# A nanobody against ribonuclease VapC

The target is ribonuclease VapC, the RNA-cleaving toxin of a bacterial toxin–antitoxin pair.

Target sequence: MRALLDVNVLIALLDAAHIHHRAAHHWLAQQSDGWATCPITVNGCLRILSQPGYPGALPIADIAGRLTDATDSRSHAFWPDSLDLLHNNSLDWTKVIGHRQITDVYLLALAVDHDGCFATFDRRIQHKVLHSAREEHLIMIPGR

The site spans helical stretches around the target's H21–Q30 and D62–A70, neighboring loop residues including S32 and D72–S75, and the strand residue W35. Every structure and outcome here is a computed prediction, and nothing has been measured.

Starting nanobody: EVQLVESGGGLVQAGGSLRLSCVASGITSPNGMRAWYRQPPGNERDWVATIWSRYPEYADSVKGRFTVSRDNAKNTLYLQMNSLEPEDTATYYCWDHYNNIWGQGTLVTVSS

Folding the sequences together gives this model.
Amino acid sequence: MRALLDVNVLIALLDAAHIHHRAAHHWLAQQSDGWATCPITVNGCLRILSQPGYPGALPIADIAGRLTDATDSRSHAFWPDSLDLLHNNSLDWTKVIGHRQITDVYLLALAVDHDGCFATFDRRIQHKVLHSAREEHLIMIPGR
Amino acid sequence: EVQLVESGGGLVQAGGSLRLSCVASGITSPNGMRAWYRQPPGNERDWVATIWSRYPEYADSVKGRFTVSRDNAKNTLYLQMNSLEPEDTATYYCWDHYNNIWGQGTLVTVSS
């Protein structure tokens, strides 16, 4: 399955000082089915790495250049923002109990819609929030 | 179809130097991400260095000793390894992000 990478995976890839930098690179190099980004993950990565409070923050243009280079790959796909969570018949809102889960629910739903998976370092949701999702649609990348 | 061929591995004494080369045959991205990995005997494959467009990045264990570079005219990725230690003993692999392919590897053995 092609893997939609969470914002925390993209951040780890682009930041050499990140505790998961090695794990993110290792995982990406072994991902034979390819990977994906979407507007939420691209914008999230750019915004977080450019914050003045981020340790070793880089100029936005440098971060954008790195992400441009990373996404310039035959194994990369861009998935446009195509879902309306409010009208998703598969989503069980009663299983979304924290505000920090909302983006992860969207990203999981987007990945399932493309017959892919959602890959993250930080599992904040379970696949059961979506009736159409199975365990294999939500991947926790080992941090090492 | 694209292939990666590593070369330059061999036996070297601790404190010595080696330069690895990875030649790509076929189409690659001149600004694309490329990396070196290594697999020590009996261990998992481990990240060594990445070069983004113009920005090299290194694993802590090799920082200051190893230098990654590229020659786009020759479609070649290099790893200069200085001050080699016995724990650097591994099969070294190059990886091309644009095609998501690996080379066959080149063995580096560092003797004490």

Residues are numbered sequentially along each chain, not by an antibody scheme. The starting design, which has no reliably modelled position on the target, serves as the current lead until a step improves on it.

## CDR2 and its surroundings

The first step combines R54->I, Y55->G and E57->R in CDR2 and is computed to be unfavorable. Neither design settles into a trustworthy pose, so contacts cannot explain the difference. The starting design stays.

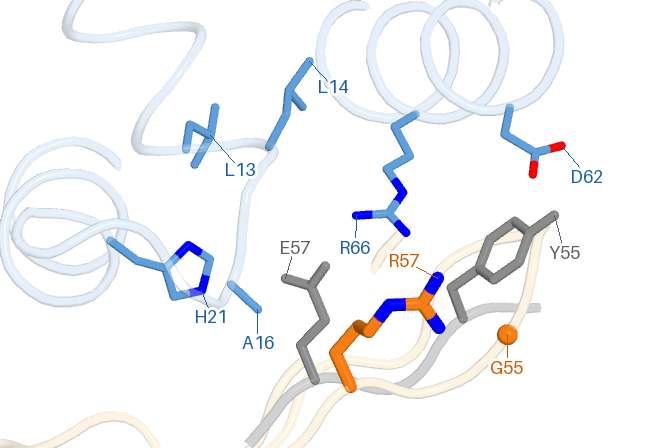
E57->R and Y55->G near the target's H21, D62 and R66, with old side chains gray, new ones orange and target residues blue. The close-ups each come from a single predicted structure, whose polar contacts are dashed; some don't hold up in repeat predictions, and the text doesn't count them.

With W52->L, also in CDR2, the nanobody is predicted to bind far more tightly. A well-defined pose appears, with the leucine resting against the target's R66, D69 and A70. A medium-sized nonpolar group plausibly fits against alanine and the carbon stems of the charged residues, where tryptophan may be too bulky. This becomes the current lead.

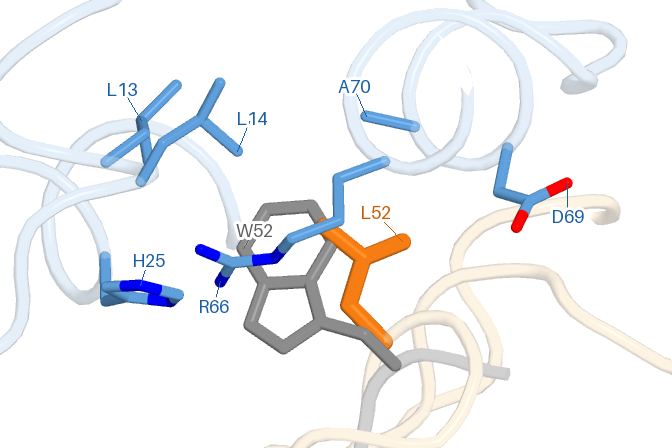
W52->L with the target's L14, R66, D69 and A70.

Pairing L52->T with Y55->T is computed to be strongly unfavorable. Threonine 52 hydrogen-bonds to the target's D69 but no longer reaches R66 or A70. Threonine 55 gives up the tyrosine's contacts with the target's L58, D62 and R66, and the whole pose shifts. The new polar contact seems a poor exchange for the lost packing, and the pair is dropped.

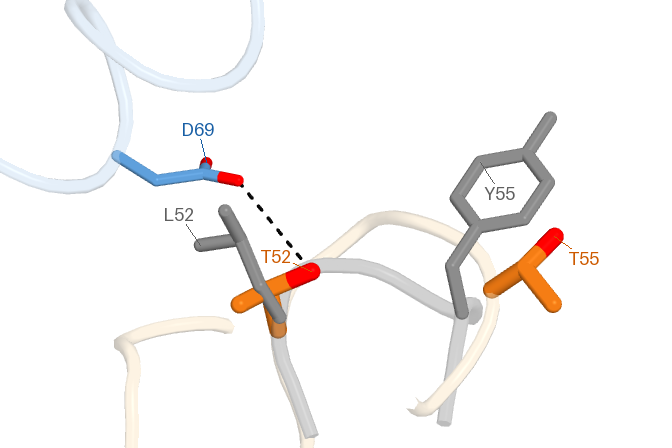
L52->T and Y55->T near the target's D69, with the old binder laid onto the new pose.

Next come N31->Y in CDR1 and E57->D in CDR2, and predicted binding is tighter. Tyrosine lies against the target's D69, as asparagine did. The shorter aspartate keeps the hydrogen bond to the target's H21 and nestles against it, while losing the A16 contact and a salt bridge to R66. That bridge is evidently dispensable, though neither replacement can be credited alone. Both enter the current lead.

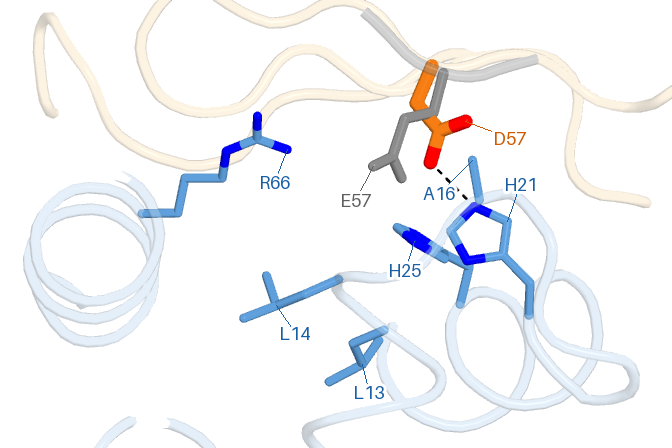
E57->D with the target's A16, H21 and R66.

## The CDR loops along the target's R66–S75

A step with L52->Y and Y55->S in CDR2 and H97->V in CDR3 is predicted to bind more weakly. Tyrosine 52 reaches the target's L14 but leaves A70, and serine 55 only grazes R66. Valine keeps a backbone hydrogen bond to the target's S73 but lacks the histidine's bonds to W35 and the A70 backbone. Any of these losses could contribute, and none of the replacements is kept.

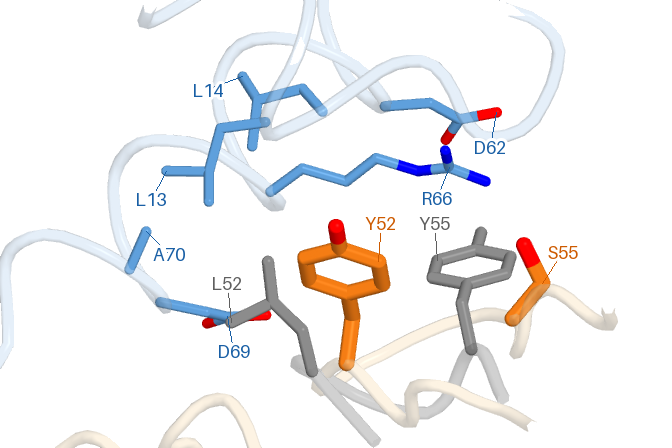
L52->Y and Y55->S with the target's L14, R66, D69 and A70.

S29->T in CDR1 together with Y98->G in CDR3 is computed to be unfavorable. Threonine touches the target's D72 without the serine's hydrogen bond. Glycine preserves the backbone bonds to the target's S73 and R74, but has no ring to cover D72–R74. Backbone pairing alone may hold this loop less well. The current lead stands.

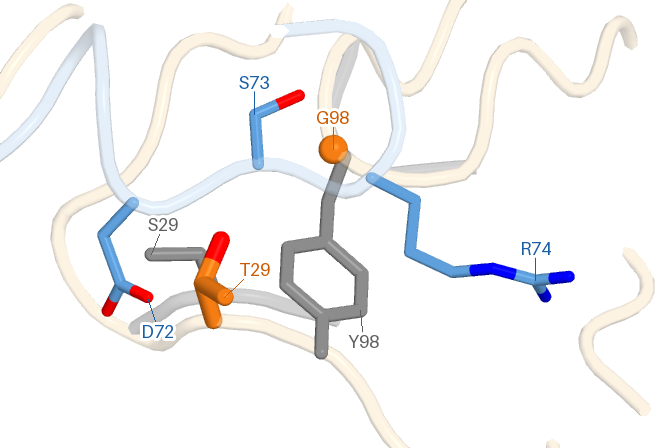
Y98->G and S29->T with the target's D72, S73 and R74.

Predicted binding weakens when Y31->R, L52->Y and H97->L are made together, one in each CDR. Arginine forms a salt bridge with the target's D69, and tyrosine 52 again trades A70 for L14. Leucine 97 touches the target's L28 and A70 but cannot make side-chain hydrogen bonds. Losing that ability may matter, although both nonpolar replacements at 97 come with L52->Y, so the effects cannot be separated. All are set aside.

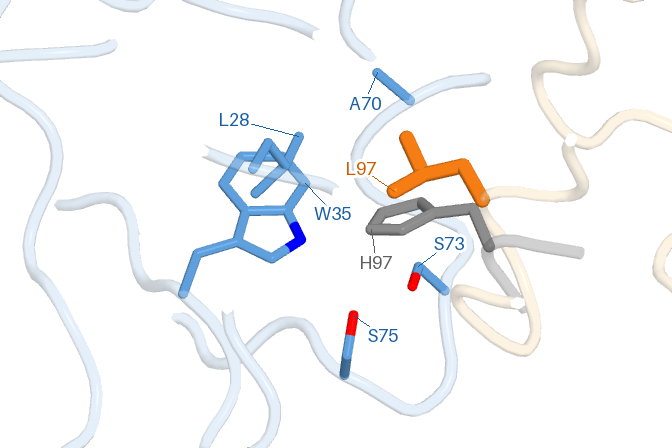
H97->L with the target's L28, W35, A70 and S73.

For L52->R in CDR2 with W95->F in CDR3, the prediction is far weaker binding. No dependable pose remains. Arginine would bring positive charge beside the target's R66, and phenylalanine offers less surface than the tryptophan that covers the target's L28 and A29. Either could be responsible, and L52 and W95 stay.

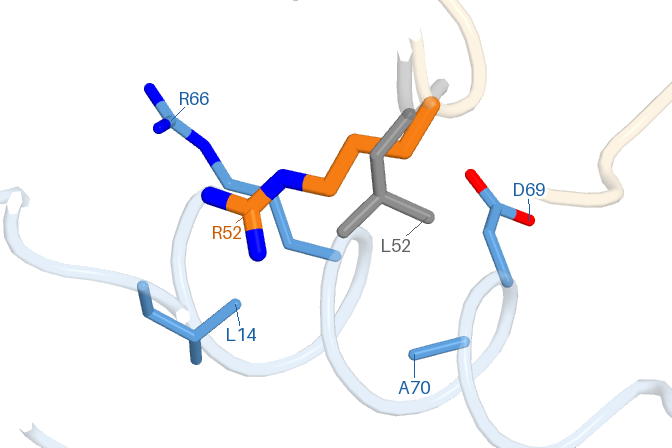
L52->R near the target's R66, D69 and A70, with the variant laid onto the earlier design's pose.

## Around the target's H25–S32 and across to D72

On its own, N100->H in CDR3 is computed to be about neutral. Asparagine hydrogen-bonds to the backbone of the target's S32, whereas histidine bonds to the A29 backbone and leans on A29, Q31 and S32. Broader contact brings no clear gain, so the current lead is unchanged.

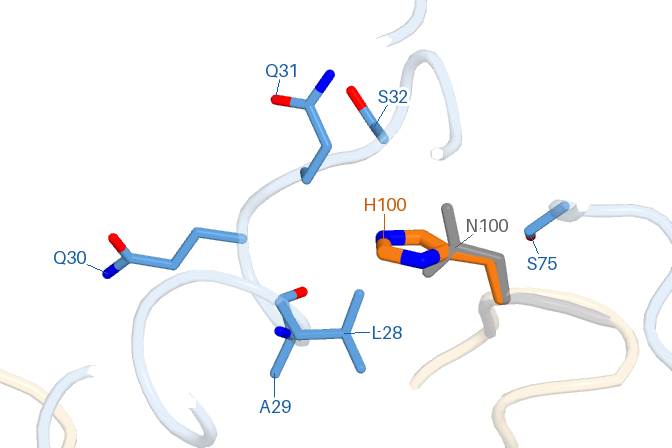
N100->H with the target's A29, Q31 and S32.

The single CDR1 replacement M33->F is predicted to weaken binding. Methionine touches the target's L28, and phenylalanine adds H25 and A70. Yet the binder's T50, S53 and D57 lose their hydrogen bonds to the target's H25, D69 and H21, respectively. The rigid ring probably nudges CDR2 out of place, which the flexible methionine avoids. M33 is retained.

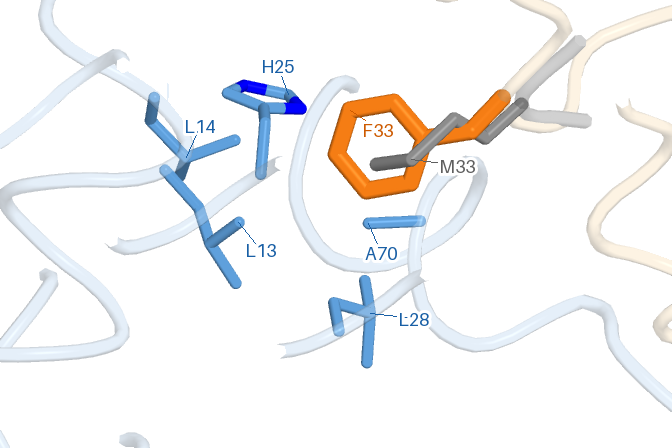
M33->F with the target's H25, L28 and A70.

Combining G32->A in CDR1 with Y98->R in CDR3 is computed to be unfavorable. Alanine, like glycine, only brushes the target's D69. Arginine gains a salt bridge to the target's D72 but sits near the like-charged R74, and the binder's S29 and N99 lose their hydrogen bonds to those two residues. A loop carrying both charges may suit neutral tyrosine better. The pair is discarded.

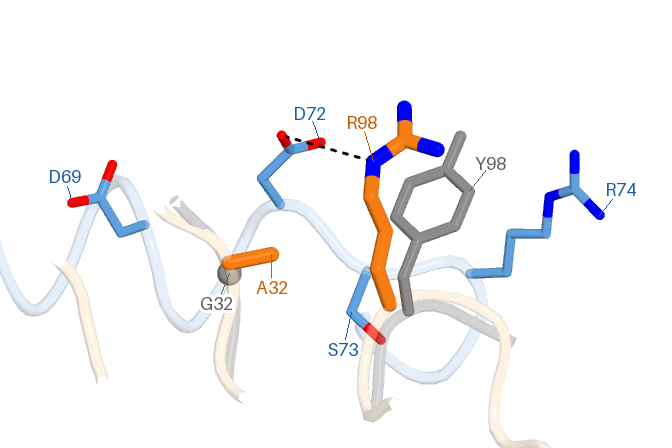
Y98->R and G32->A with the target's D69, D72 and R74.

## The two helical stretches and the loops beyond

The nanobody is predicted to bind much more weakly with G32->A in CDR1 plus T50->V and L52->G in CDR2. Alanine now touches the target's D72. Valine still meets the target's H25 but lacks threonine's hydrogen-bonding hydroxyl, and glycine 52 surrenders nearly all the leucine's contact with R66, D69 and A70. That vacancy is a likely contributor, and the current lead holds.

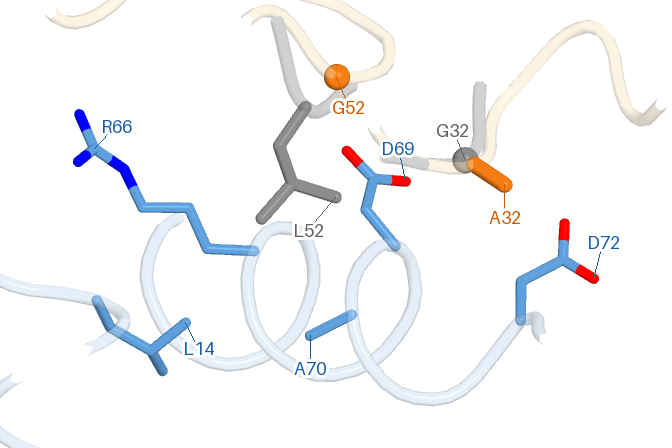
L52->G and G32->A with the target's R66, D69, A70 and D72.

T50->H in CDR2 with N99->Y in CDR3 is computed to be highly unfavorable. The model can no longer place the nanobody reliably. Threonine had hydrogen-bonded to the target's H25 and asparagine to its R74, and larger rings may not fit those spots. Neither replacement is carried forward.

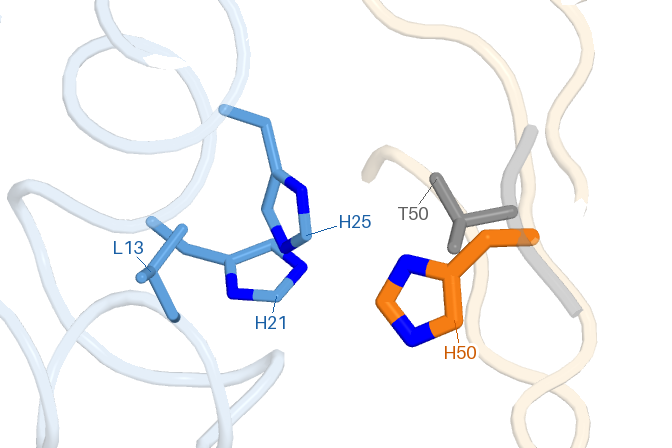
T50->H with the target's L13, H21 and H25.

When G32->L in CDR1 accompanies S53->Y in CDR2, predicted binding falls sharply. Again there is no credible pose. Both original residues are small and close to the target's D69, with serine hydrogen-bonded to it, so crowding is a reasonable guess. The small residues remain.

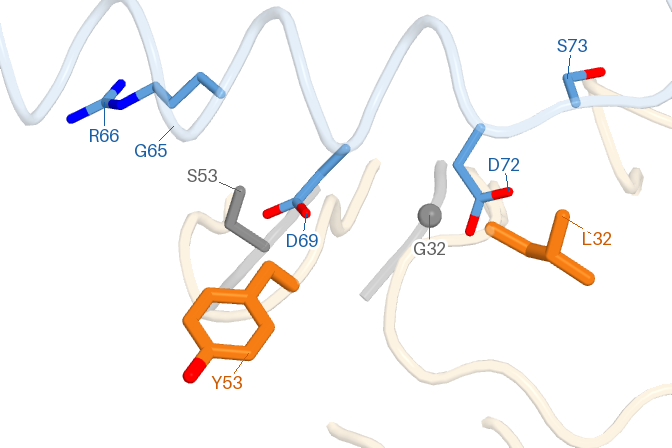
S53->Y and G32->L near the target's R66, D69 and D72, with the variant laid onto the earlier design's pose.

Y55->R alone, in CDR2, leaves predicted binding essentially unchanged. Contact between tyrosine and the target's R66 gives way to two positive charges close together, and the binder's D57 swaps its hydrogen bond to the target's H21 for contact with A16. The contacts do not explain why this costs so little. The current lead keeps Y55.

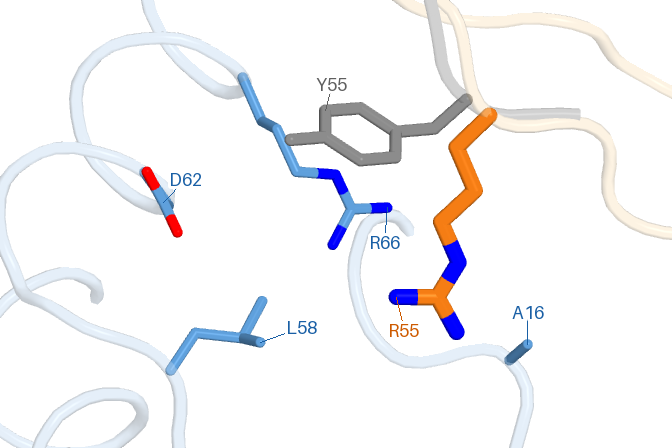
Y55->R with the target's A16, D62 and R66.

A step joining R54->G in CDR2 with H97->N and N100->H in CDR3 is computed to be favorable. Position 54 has no lasting target contact before or after, though the neighboring S53 now touches the target's R66. Asparagine 97 lets go of the target's L28 and W35 but keeps the hydrogen bonds to the A70 backbone and S73. Histidine 100 again lies along the target's A29, Q31 and S32. Since N100->H was neutral alone, the gain presumably involves one or both of the others. All three enter the current lead.

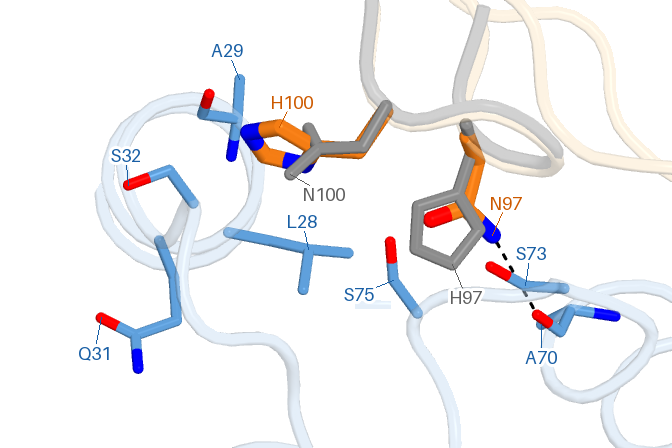
H97->N and N100->H with the target's A29, Q31, S32, A70 and S73.

## What this target wants from a binder

The best design overall carries N31->Y, W52->L, R54->G, E57->D, H97->N and N100->H. It has a well-defined modelled interface and is predicted to bind far more tightly than the start.

Final nanobody: EVQLVESGGGLVQAGGSLRLSCVASGITSPYGMRAWYRQPPGNERDWVATILSGYPDYADSVKGRFTVSRDNAKNTLYLQMNSLEPEDTATYYCWDNYNHIWGQGTLVTVSS

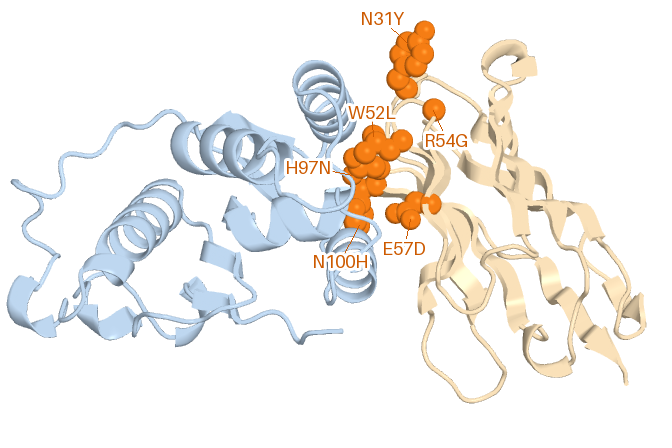
The final complex, target pale blue and binder pale orange, with side chains that differ from the start as orange spheres.

The predictions most clearly favor a medium-sized nonpolar side chain at binder position 52, with leucine against the target's R66, D69 and A70. They also prefer flexible methionine to phenylalanine at 33, beside the target's H25 and L28.

On evidence from combined replacements, they favor small residues at 32, 50 and 53, with hydroxyls at the latter two for the target's H25 and D69. In CDR3 they favor tryptophan at 95 over the target's L28 and A29, a polar residue at 97 that bonds to the A70 backbone, and tyrosine at 98 along D72–R74. The binder's D57 and N99 add hydrogen bonds to the target's H21 and R74, while positions 55 and 100 tolerate some change.

The framework contributes too, though no step tests it: the binder's Y37, W47 and W102 cover the target's H21–A29 helix, and its D46 forms a salt bridge with R22.

The predictions argue against shrinking or enlarging the leucine at 52, crowding the small positions, and adding a salt bridge or extra packing at the expense of existing hydrogen bonds.